# Fitting a minibinder to BioC

How can a small protein cover exposed aromatic rings while accommodating the charges beside them? Nonpolar surfaces favor burial, whereas charged groups need water or a polar partner. This largely helical site on BioC, a biotin biosynthesis protein from Helicobacter, presents both to a 75-residue minibinder.

Target sequence: MQYRLESFLKAQQSYKENTPIQAYMREYLLRMLLDTHKKDFPDIFEFGCGQCELTYVLTKHLDYKQYICNDINKYKDIRLPQNTQHLCFDMRSVKDTPIFSQRFHLIASNACLQWLPFVETLENLKHILHANGWLLIGTFGVDNFREIREVTGIGLPYMQSHVMKEYLADSFECKVWHEERITLQFENPLEVFRHIKKGGVNALQTCYIKKSWLTQYTESHNNTLTYHIICFLAKKY

Starting binder: MVEEVEREIKDPEDREYFRELVKVLESLGLELTENEKEAQAKPSELSRDQKIIRGLFYDFMYSVGLDRVYVRLAR

Predicted structure:
């Protein structure tokens, strides 16, 4: 039997933290940063850390004195690396937290920014970055889950890539920009919706799945799902 | 070393996930190592599928307390 990634993902779709595209994005983010040959970031802030998947990747490979990770949810039983704190707050309210009086050498996030108001969030990130501080961001673009929006009418208000770049250019040198569309194939439409609900990156997480959506999904999209990923590394001027 | 690492995984469901994960990882030309220096392959040296499976492997190994184990390109 040939052991392929697709067969593994299908067989393991009900297991725990099976979020393959987010895992791919984390590895891409790490490599973008390591290719600069800079590993020393005394103060690091991560927002939208979830169960700390990116936290573990970065702390394993970087030299830091302080790592603060944030999520809107409080997760019990998270094992934190050395010199790492977890703070539970809504990133929209970062101005009202002690974070806003600190300055960081690196700010990182994966699969969170798509939830936040882009322009306001970017201004807040600029404020809490040191001079010449770095942003390392994984997020999603306008084609993300386009099949879901066409079938259900539900989706996040993703921003066009060129608009994101325009806003970034005001205050940041964009050192790397990686943009990719990745299509996954599922055997039936229910597996598509299960995958999305488990991933936690879309507005469908709390919605009841309608039977009409399942029929339309197969007919219109042959049970495919498109991720539109954007990974960027930017340095503050 | 695969068998030694597998024995350290307590939960039977986690152990099965580990076995299947390693099968795919090896079929993609990757292998386990405890030597971090061997595990420094750049993204440009890895296929998309290799990057995805390596990411999943590291997420899993941290979750079970075995983050001393890394992934390298097979010789």
């Amino acid at each position: 039997m040939q052991y392929r990634l697709e067969s593994f993902l299908k067989a393991q779709q009900s297991y725990k933290e099976n979020t393959p595209i987010q895992a791919y994005m984390r590895e891409y983010l790490l490599r973008m940063l390591l290719d600069t040959h800079k590993k020393d970031f005394p103060d690091i802030f991560e927002f939208g850390c979830g169960q700390c998947e990116l936290t573990y990747v970065l702390t394993k490979h970087l030299d830091y004195k302080q790592y603060i990770c944030n999520d809107i949810n409080k997760y019990k039983d998270i094992r934190l690396p050395q010199n790492t704190q977890h703070l539970c707050f809504d990133m929209r309210s970062v101005k009202d937290t002690p974070i806003f009086s600190q300055r960081f050498h690196l700010i990182a996030s994966n699969a969170c920014l798509q939830w936040l108001p882009f322009v306001e969030t970017l201004e807040n990130l600029k404020h809490i970055l040191h001079a010449n501080g770095w942003l390392l961001i994984g997020t999603f673009g306008v084609d993300n889950f386009r099949e879901i929006r066409e079938v259900t009418g539900i989706g996040l208000p993703y921003m066009q890539s060129h608009v994101m770049k325009e806003y970034l250019a005001d205050s940041f040198e964009c050192k790397v920009w990686h943009e990719e569309r990745i299509t996954l194939q599922f055997e039936n439409p229910l597996e598509v919706f299960r995958h999305i609900k488990k991933g936690g990156v879309n507005a469908l997480q709390t919605c009841y799945i309608k039977k009409s959506w399942l029929t339309q999904y197969t007919e219109s999209h042959n049970n495919t799902l498109t991720y539109h990923i954007i990974c960027f590394l930017a340095k503050k001027y | 070393m695969v068998e030694e690492v597998e024995r350290e995984i307590k939960d039977p469901e986690d152990r099965e996930y580990f076995r299947e994960l390693v099968k795919v990882l090896e079929s993609l030309g990757l292998e386990l190592t405890e030597n971090e220096k061997e595990a420094q392959a750049k993204p440009s040296e890895l296929s998309r599928d290799q990057k995805i499976i390596r990411g999943l492997f590291y997420d899993f190994m941290y979750s079970v307390g075995l983050d001393r184990v890394y992934v390298r390109l097979a010789r």

All structures and binding changes here are computed, and none is confirmed by measurement. Every mutation is in the binder, and each mutant is built from and compared with the current lead.

## The helical contacts

What does K51L, in helix 3, do to the starting design?

Prediction: It is expected to strengthen binding, and the mutant becomes the current lead. Lys51 rests against target Tyr24; leucine keeps that contact and adds target Glu27. Elsewhere, binder Gln40 gains contacts with target Lys39 and His61. An uncharged side chain may suit the tyrosine ring better.

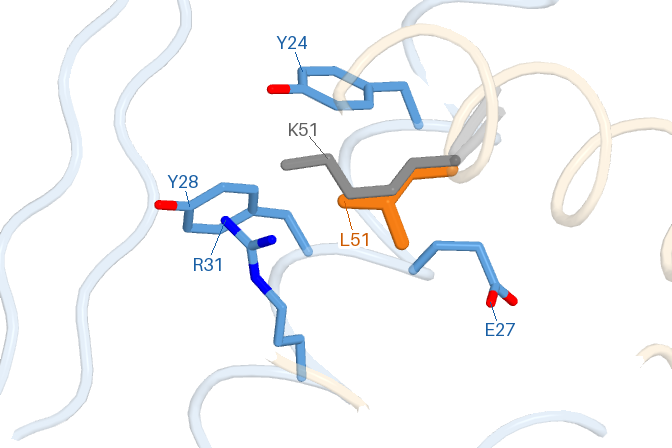
K51L is shown near target Tyr24 and Glu27, with the old side chain gray, the new one orange and target residues blue. The close-ups each come from a single predicted structure, whose polar contacts are dashed; the text goes by what most predictions agree on, which may be fewer bonds.

What if L51R returns a positive charge to this position?

Prediction: The mutant is less likely to bind, by the model, so Leu51 stays. Arginine hydrogen-bonds to target Tyr24 and forms a salt bridge with Glu180, but leaves Glu27, and the binder shifts. The new polar bonds apparently do not repay the disturbed fit.

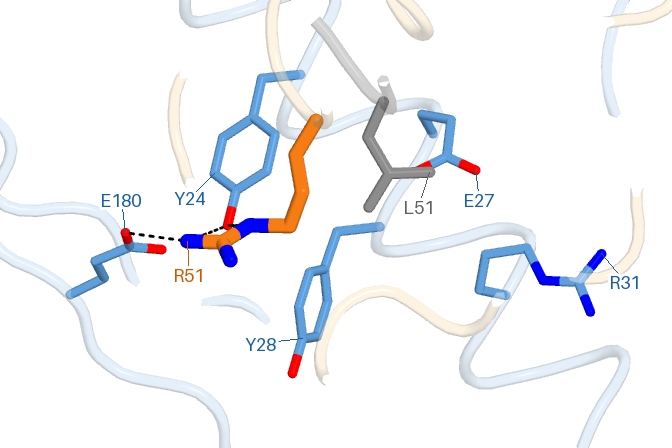
L51R is shown with target Tyr24, Glu27 and Glu180.

How does L21A/D49E/L51K, spanning helices 2 and 3, fare?

Prediction: It is expected to hurt greatly. In the current lead, Leu21 touches target Phe8, Asp49 hydrogen-bonds to the backbone of target Gln2, and Leu51 meets target Tyr24 and Glu27. The mutant cannot be placed reliably, so its contacts are unknown. It undoes the helpful K51L, but the other mutations may contribute.

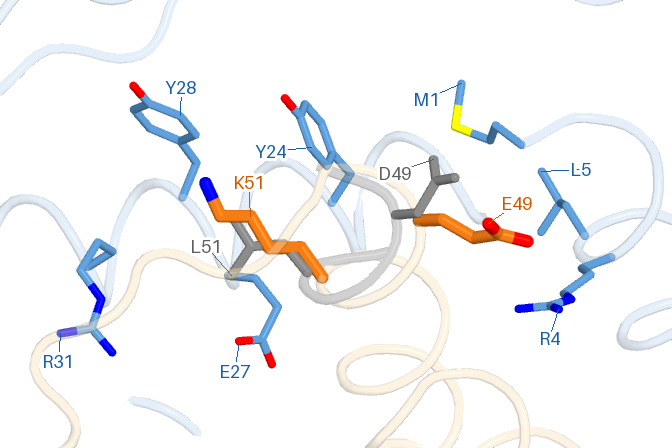
L51K and D49E appear with target Met1, Leu5, Tyr24 and Glu27.

What comes of lengthening a helix 2 side chain with V24M?

Prediction: A weaker binder is expected. Methionine keeps valine's contacts with target Arg4, Leu5 and Phe8 and adds Tyr3. However, binder Gln40 loses target Lys39 and His61, suggesting that the longer side chain disturbs the fit elsewhere.

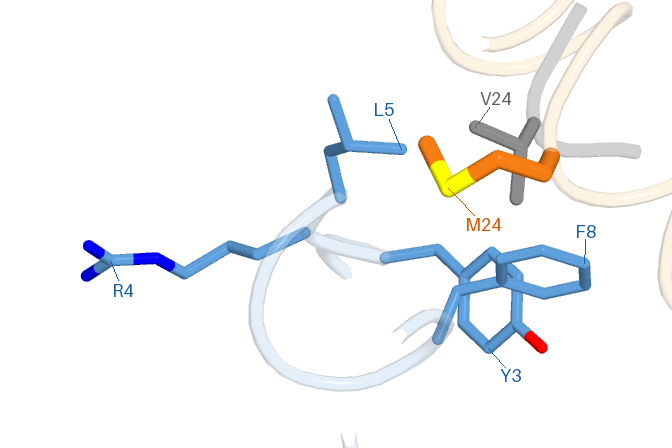
V24M is shown with target Tyr3, Arg4, Leu5 and Phe8.

## The connecting loop and its flanking helices

How does P43I, in the loop before helix 3, affect binding?

Prediction: It is predicted to strengthen binding greatly and joins K51L in the current lead. Pro43 only grazes the target, whereas isoleucine settles against target Leu30 and Arg31 and makes a backbone hydrogen bond to Arg31. Replacing proline relaxes a backbone constraint and supplies an amide hydrogen, which may help the loop fit.

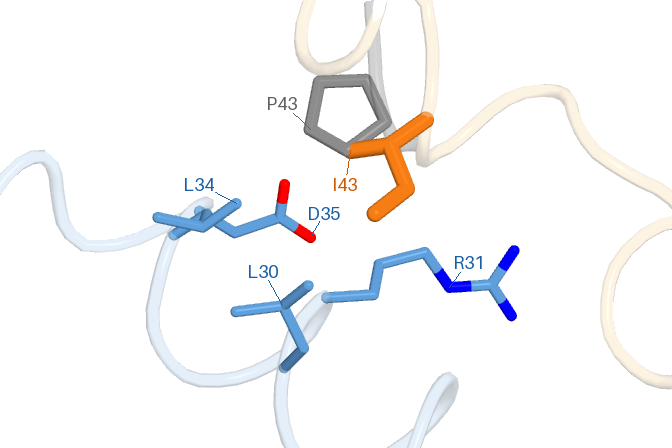
P43I appears with target Leu30, Arg31, Leu34 and Asp35.

What happens with L21A/I43P/D49E, which alters the loop and both neighboring helices?

Prediction: The mutant is expected to be a much weaker binder. Proline loses target Leu30 and the backbone bond to Arg31. Binder Glu49 keeps target Leu5 but loses Met1 and Gln2, while binder Ala21 still touches target Phe8. Undoing P43I could explain much of the loss, leaving the other mutations' effects uncertain.

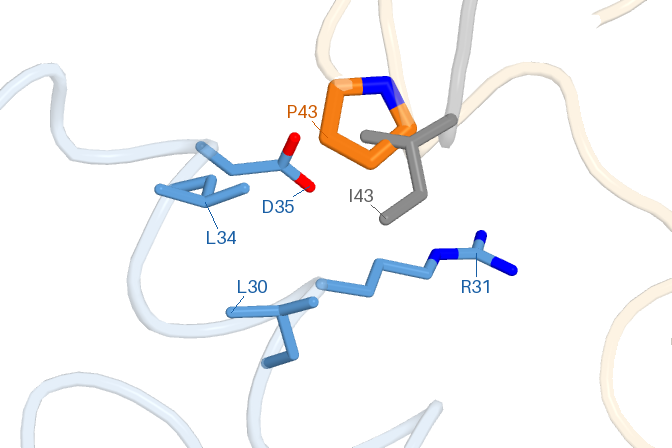
I43P appears with target Leu30, Arg31, Leu34 and Asp35.

What about S27E/Y58V/R68L, in helix 2, helix 3 and a later loop?

Prediction: Modelled binding is about unchanged, and the current lead stays. Binder Glu27 adds a salt bridge to target Arg4, which serine already touches. Valine at 58 trades target Glu27 and Lys60 for Tyr56, and position 68 loses its faint contact with target Lys60. Gains and losses may cancel, or each may be small.

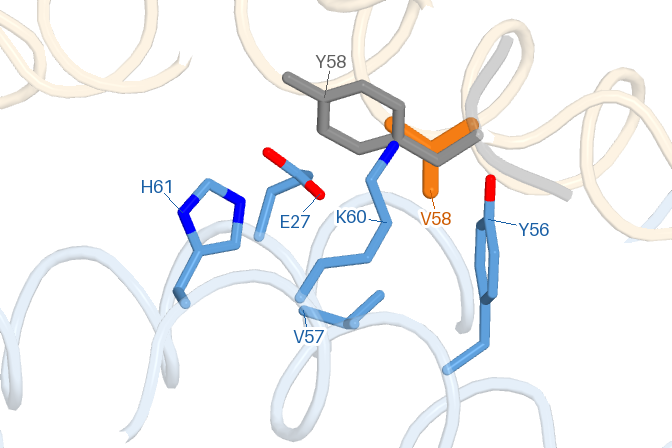
Y58V is shown with target Glu27, Tyr56 and Lys60.

How do helices 2 and 3 respond to Y17F/L51I/D59Y?

Prediction: The combination is predicted to weaken binding sharply. Lacking the hydroxyl, binder Phe17 keeps target Phe8, Gln12 and Tyr15 but loses Lys16 and the hydrogen bond to Asn18. Tyrosine at 59 replaces a salt bridge to target Arg26 with contacts to Glu53 and Tyr56. Binder Ile51 keeps leucine's partners. The lost polar bonds are plausible causes, though neither is tested alone.

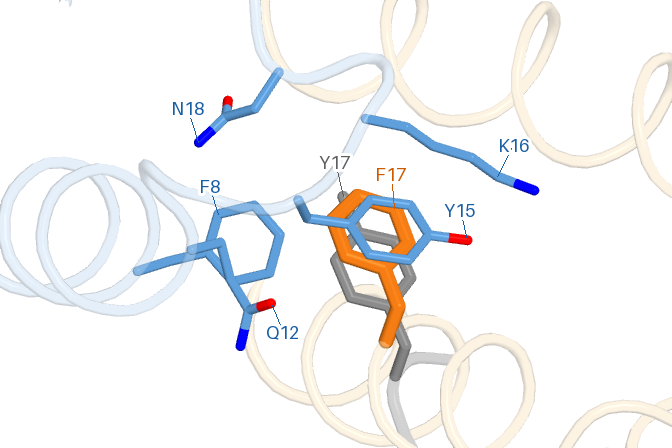
Y17F is shown with target Phe8, Tyr15, Lys16 and Asn18.

What follows when S44W/R48W/I52Y puts aromatic rings into the loop and helix 3?

Prediction: By the model, this mutant is far less likely to bind. In the current lead, Ser44 skims the target, Arg48 pairs with target Glu180, and Ile52 nestles against target Leu5, Pro20 and Tyr24. No dependable arrangement emerges for the mutant, so crowding and lost charge pairing remain guesses.

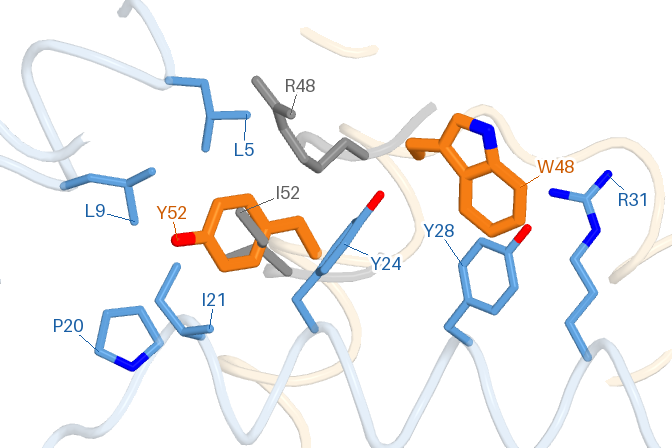
I52Y and R48W appear with target Leu5, Pro20, Tyr24 and Tyr28.

What does the loop mutation S44R do alone?

Prediction: Little change in binding is expected, so Ser44 stays. Serine only brushes target Arg31 and Asp35; arginine lies against both and forms a salt bridge with Asp35. The bridge may merely repay the cost of removing water and ordering a flexible side chain.

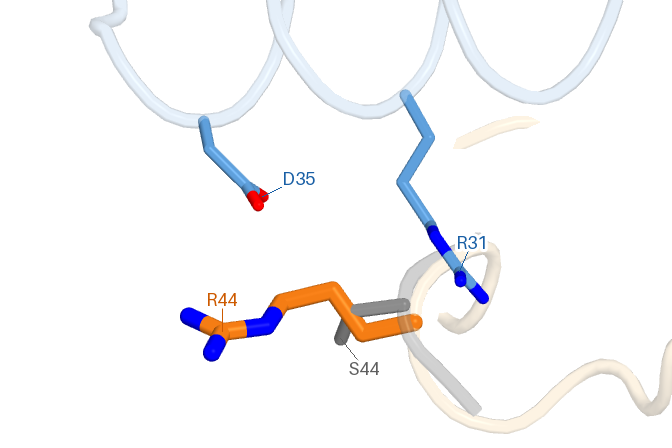
S44R is shown with target Arg31 and Asp35.

How does Q40W, earlier in the same loop, fare?

Prediction: It is expected to hurt severely. Binder Gln40 lies against target Leu34 and His61, and with tryptophan the binder's placement becomes uncertain. The rigid double ring may not fit, but there are no reliable contacts to check.

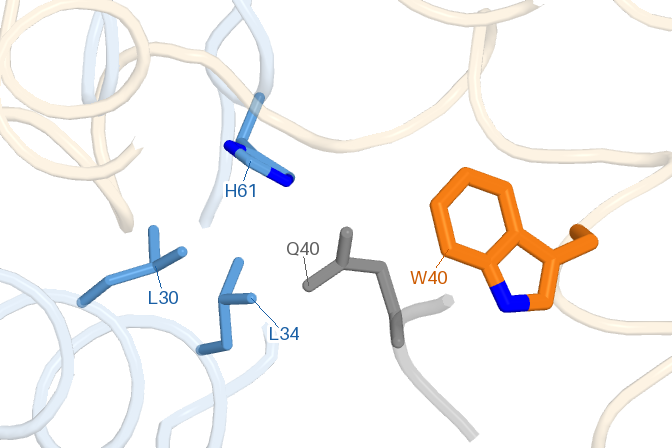
Q40W, overlaid on the current lead's pose, appears with target Leu30, Leu34 and His61.

What is the effect of R48F in helix 3?

Prediction: A much weaker binder is expected. Phenylalanine keeps arginine's contacts with target Tyr24 and Ile182 and adds Ile21, but cannot form the salt bridge with Glu180. This single mutation suggests that charge pairing matters more here than extra nonpolar contact.

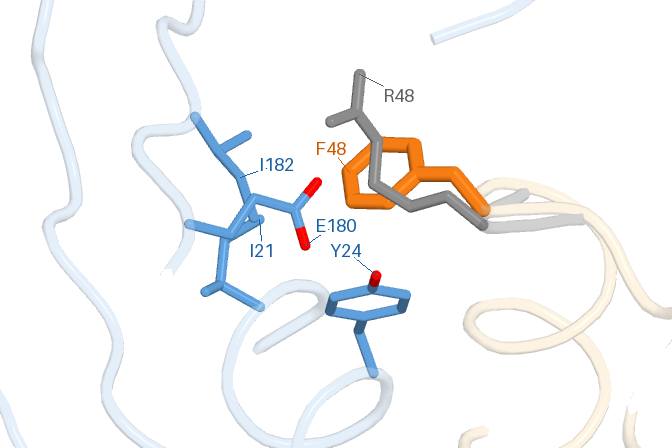
R48F is shown with target Ile21, Tyr24, Glu180 and Ile182.

What happens when L46F changes the loop just before helix 3?

Prediction: It is predicted to weaken binding greatly. Binder Leu46 makes a backbone hydrogen bond to target Arg31, whereas phenylalanine only rests against that residue. Binder Gln40 loses target Leu34 and His61, and binder Ile43 trades target Leu30 for Tyr28 and Asp35. The ring may rearrange the loop unfavorably, though the contacts do not fully explain the loss.

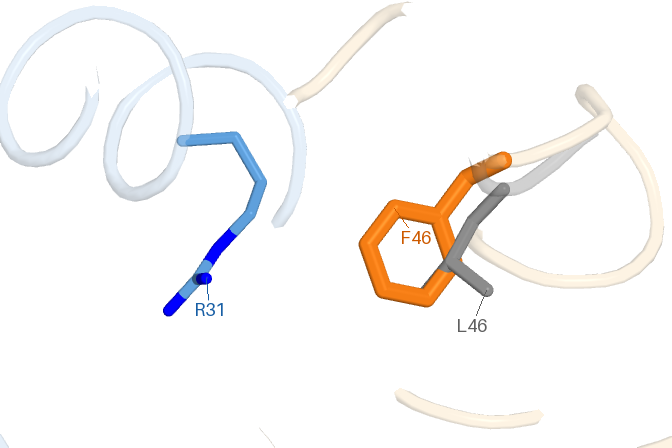
L46F is shown beside target Arg31.

## Along helix 3 and its surroundings

What does R48L/Y58H/Y62V do along helix 3?

Prediction: The mutant is less likely to bind, by the model. Leucine at 48 keeps target Tyr24 but loses Ile182 and the Glu180 salt bridge. Histidine at 58 hardly reaches the target, where tyrosine meets Glu27 and Lys60. Valine at 62 keeps target Tyr56 and its own backbone bond to Arg79, but loses tyrosine's other contacts with that arginine. The lost bridge echoes R48F, although any of the three mutations could contribute.

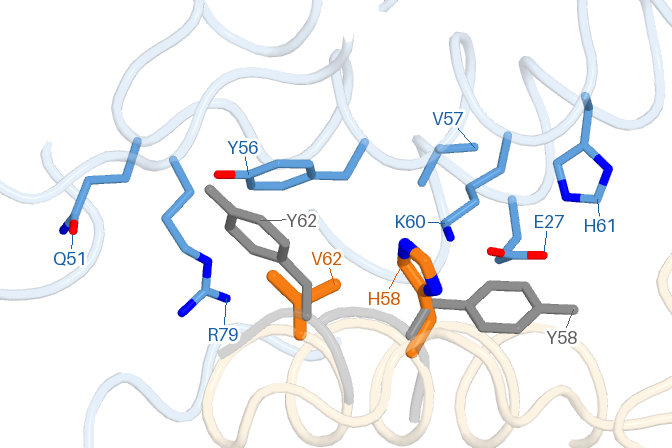
Y62V and Y58H appear with target Glu27, Tyr56, Lys60 and Arg79.

How does K23A/Q40K/R54I, spanning helix 2, the loop and helix 3, fare?

Prediction: It is expected to be a stronger binder and becomes the current lead. Position 23 has no stable target contact before or after. Lysine at 40 leaves target Leu34 and His61 and sits near the similarly charged target Lys39. Isoleucine at 54 still touches target Glu27 but gives up arginine's salt bridge. Backbone bonds to target Arg31 pass from binder Ile43 and Leu46 to binder Ala39 and Ala41. The mutated residues' contacts do not explain the gain; the loop's new seating might, but no single mutation can be credited.

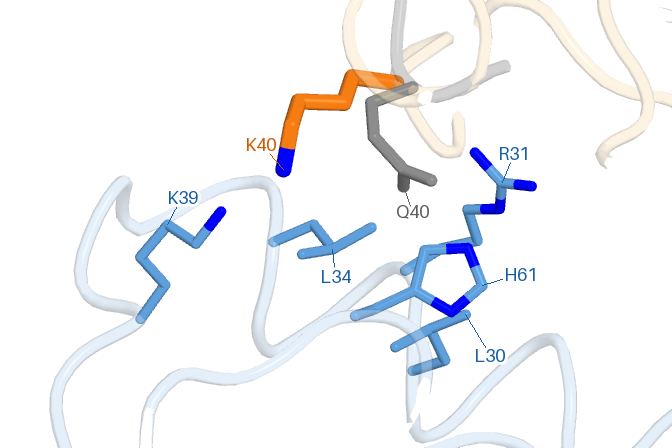
Q40K is shown with target Arg31, Leu34, Lys39 and His61.

## The whole interface

The best design overall carries K23A/Q40K/P43I/K51L/R54I and is predicted to bind far more strongly than the start.

Final binder: MVEEVEREIKDPEDREYFRELVAVLESLGLELTENEKEAKAKISELSRDQLIIIGLFYDFMYSVGLDRVYVRLAR

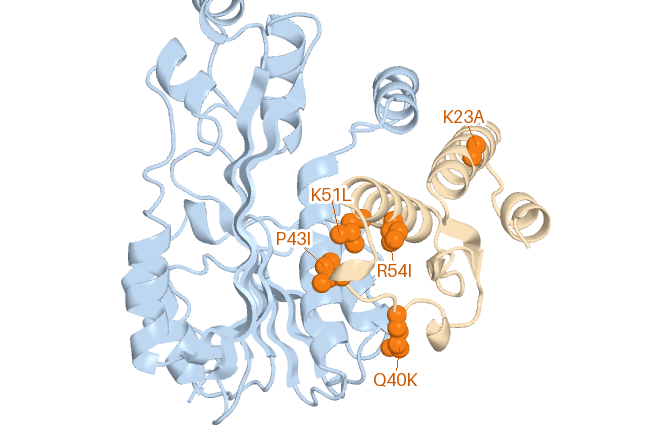
The final complex shows the target in pale blue and the binder in pale orange, with side chains that differ from the start as orange spheres.

What does BioC want from a binder? The predictions most clearly favor branched nonpolar side chains at two binder positions, Ile43 by target Arg31 and Leu51 by target Tyr24, together with a positive Arg48 paired with target Glu180. They also appear to favor a loop whose backbone can hydrogen-bond to target Arg31.

With less direct support, they favor keeping binder Tyr17, whose ring meets target Phe8 and Tyr15, and nonpolar binder Leu21 and Ile52. The same goes for binder Asp49, Asp59 and Tyr62, which make polar bonds to target Gln2, Arg26 and Arg79, respectively.

The predictions disfavor proline at binder position 43, positive charge at 51, methionine at 24, and the aromatic replacements tried at 40, 46 and 48. New salt bridges from positions 27, 44 and 51 come with no predicted gain, so judge each added contact by what happens to the rest of the interface.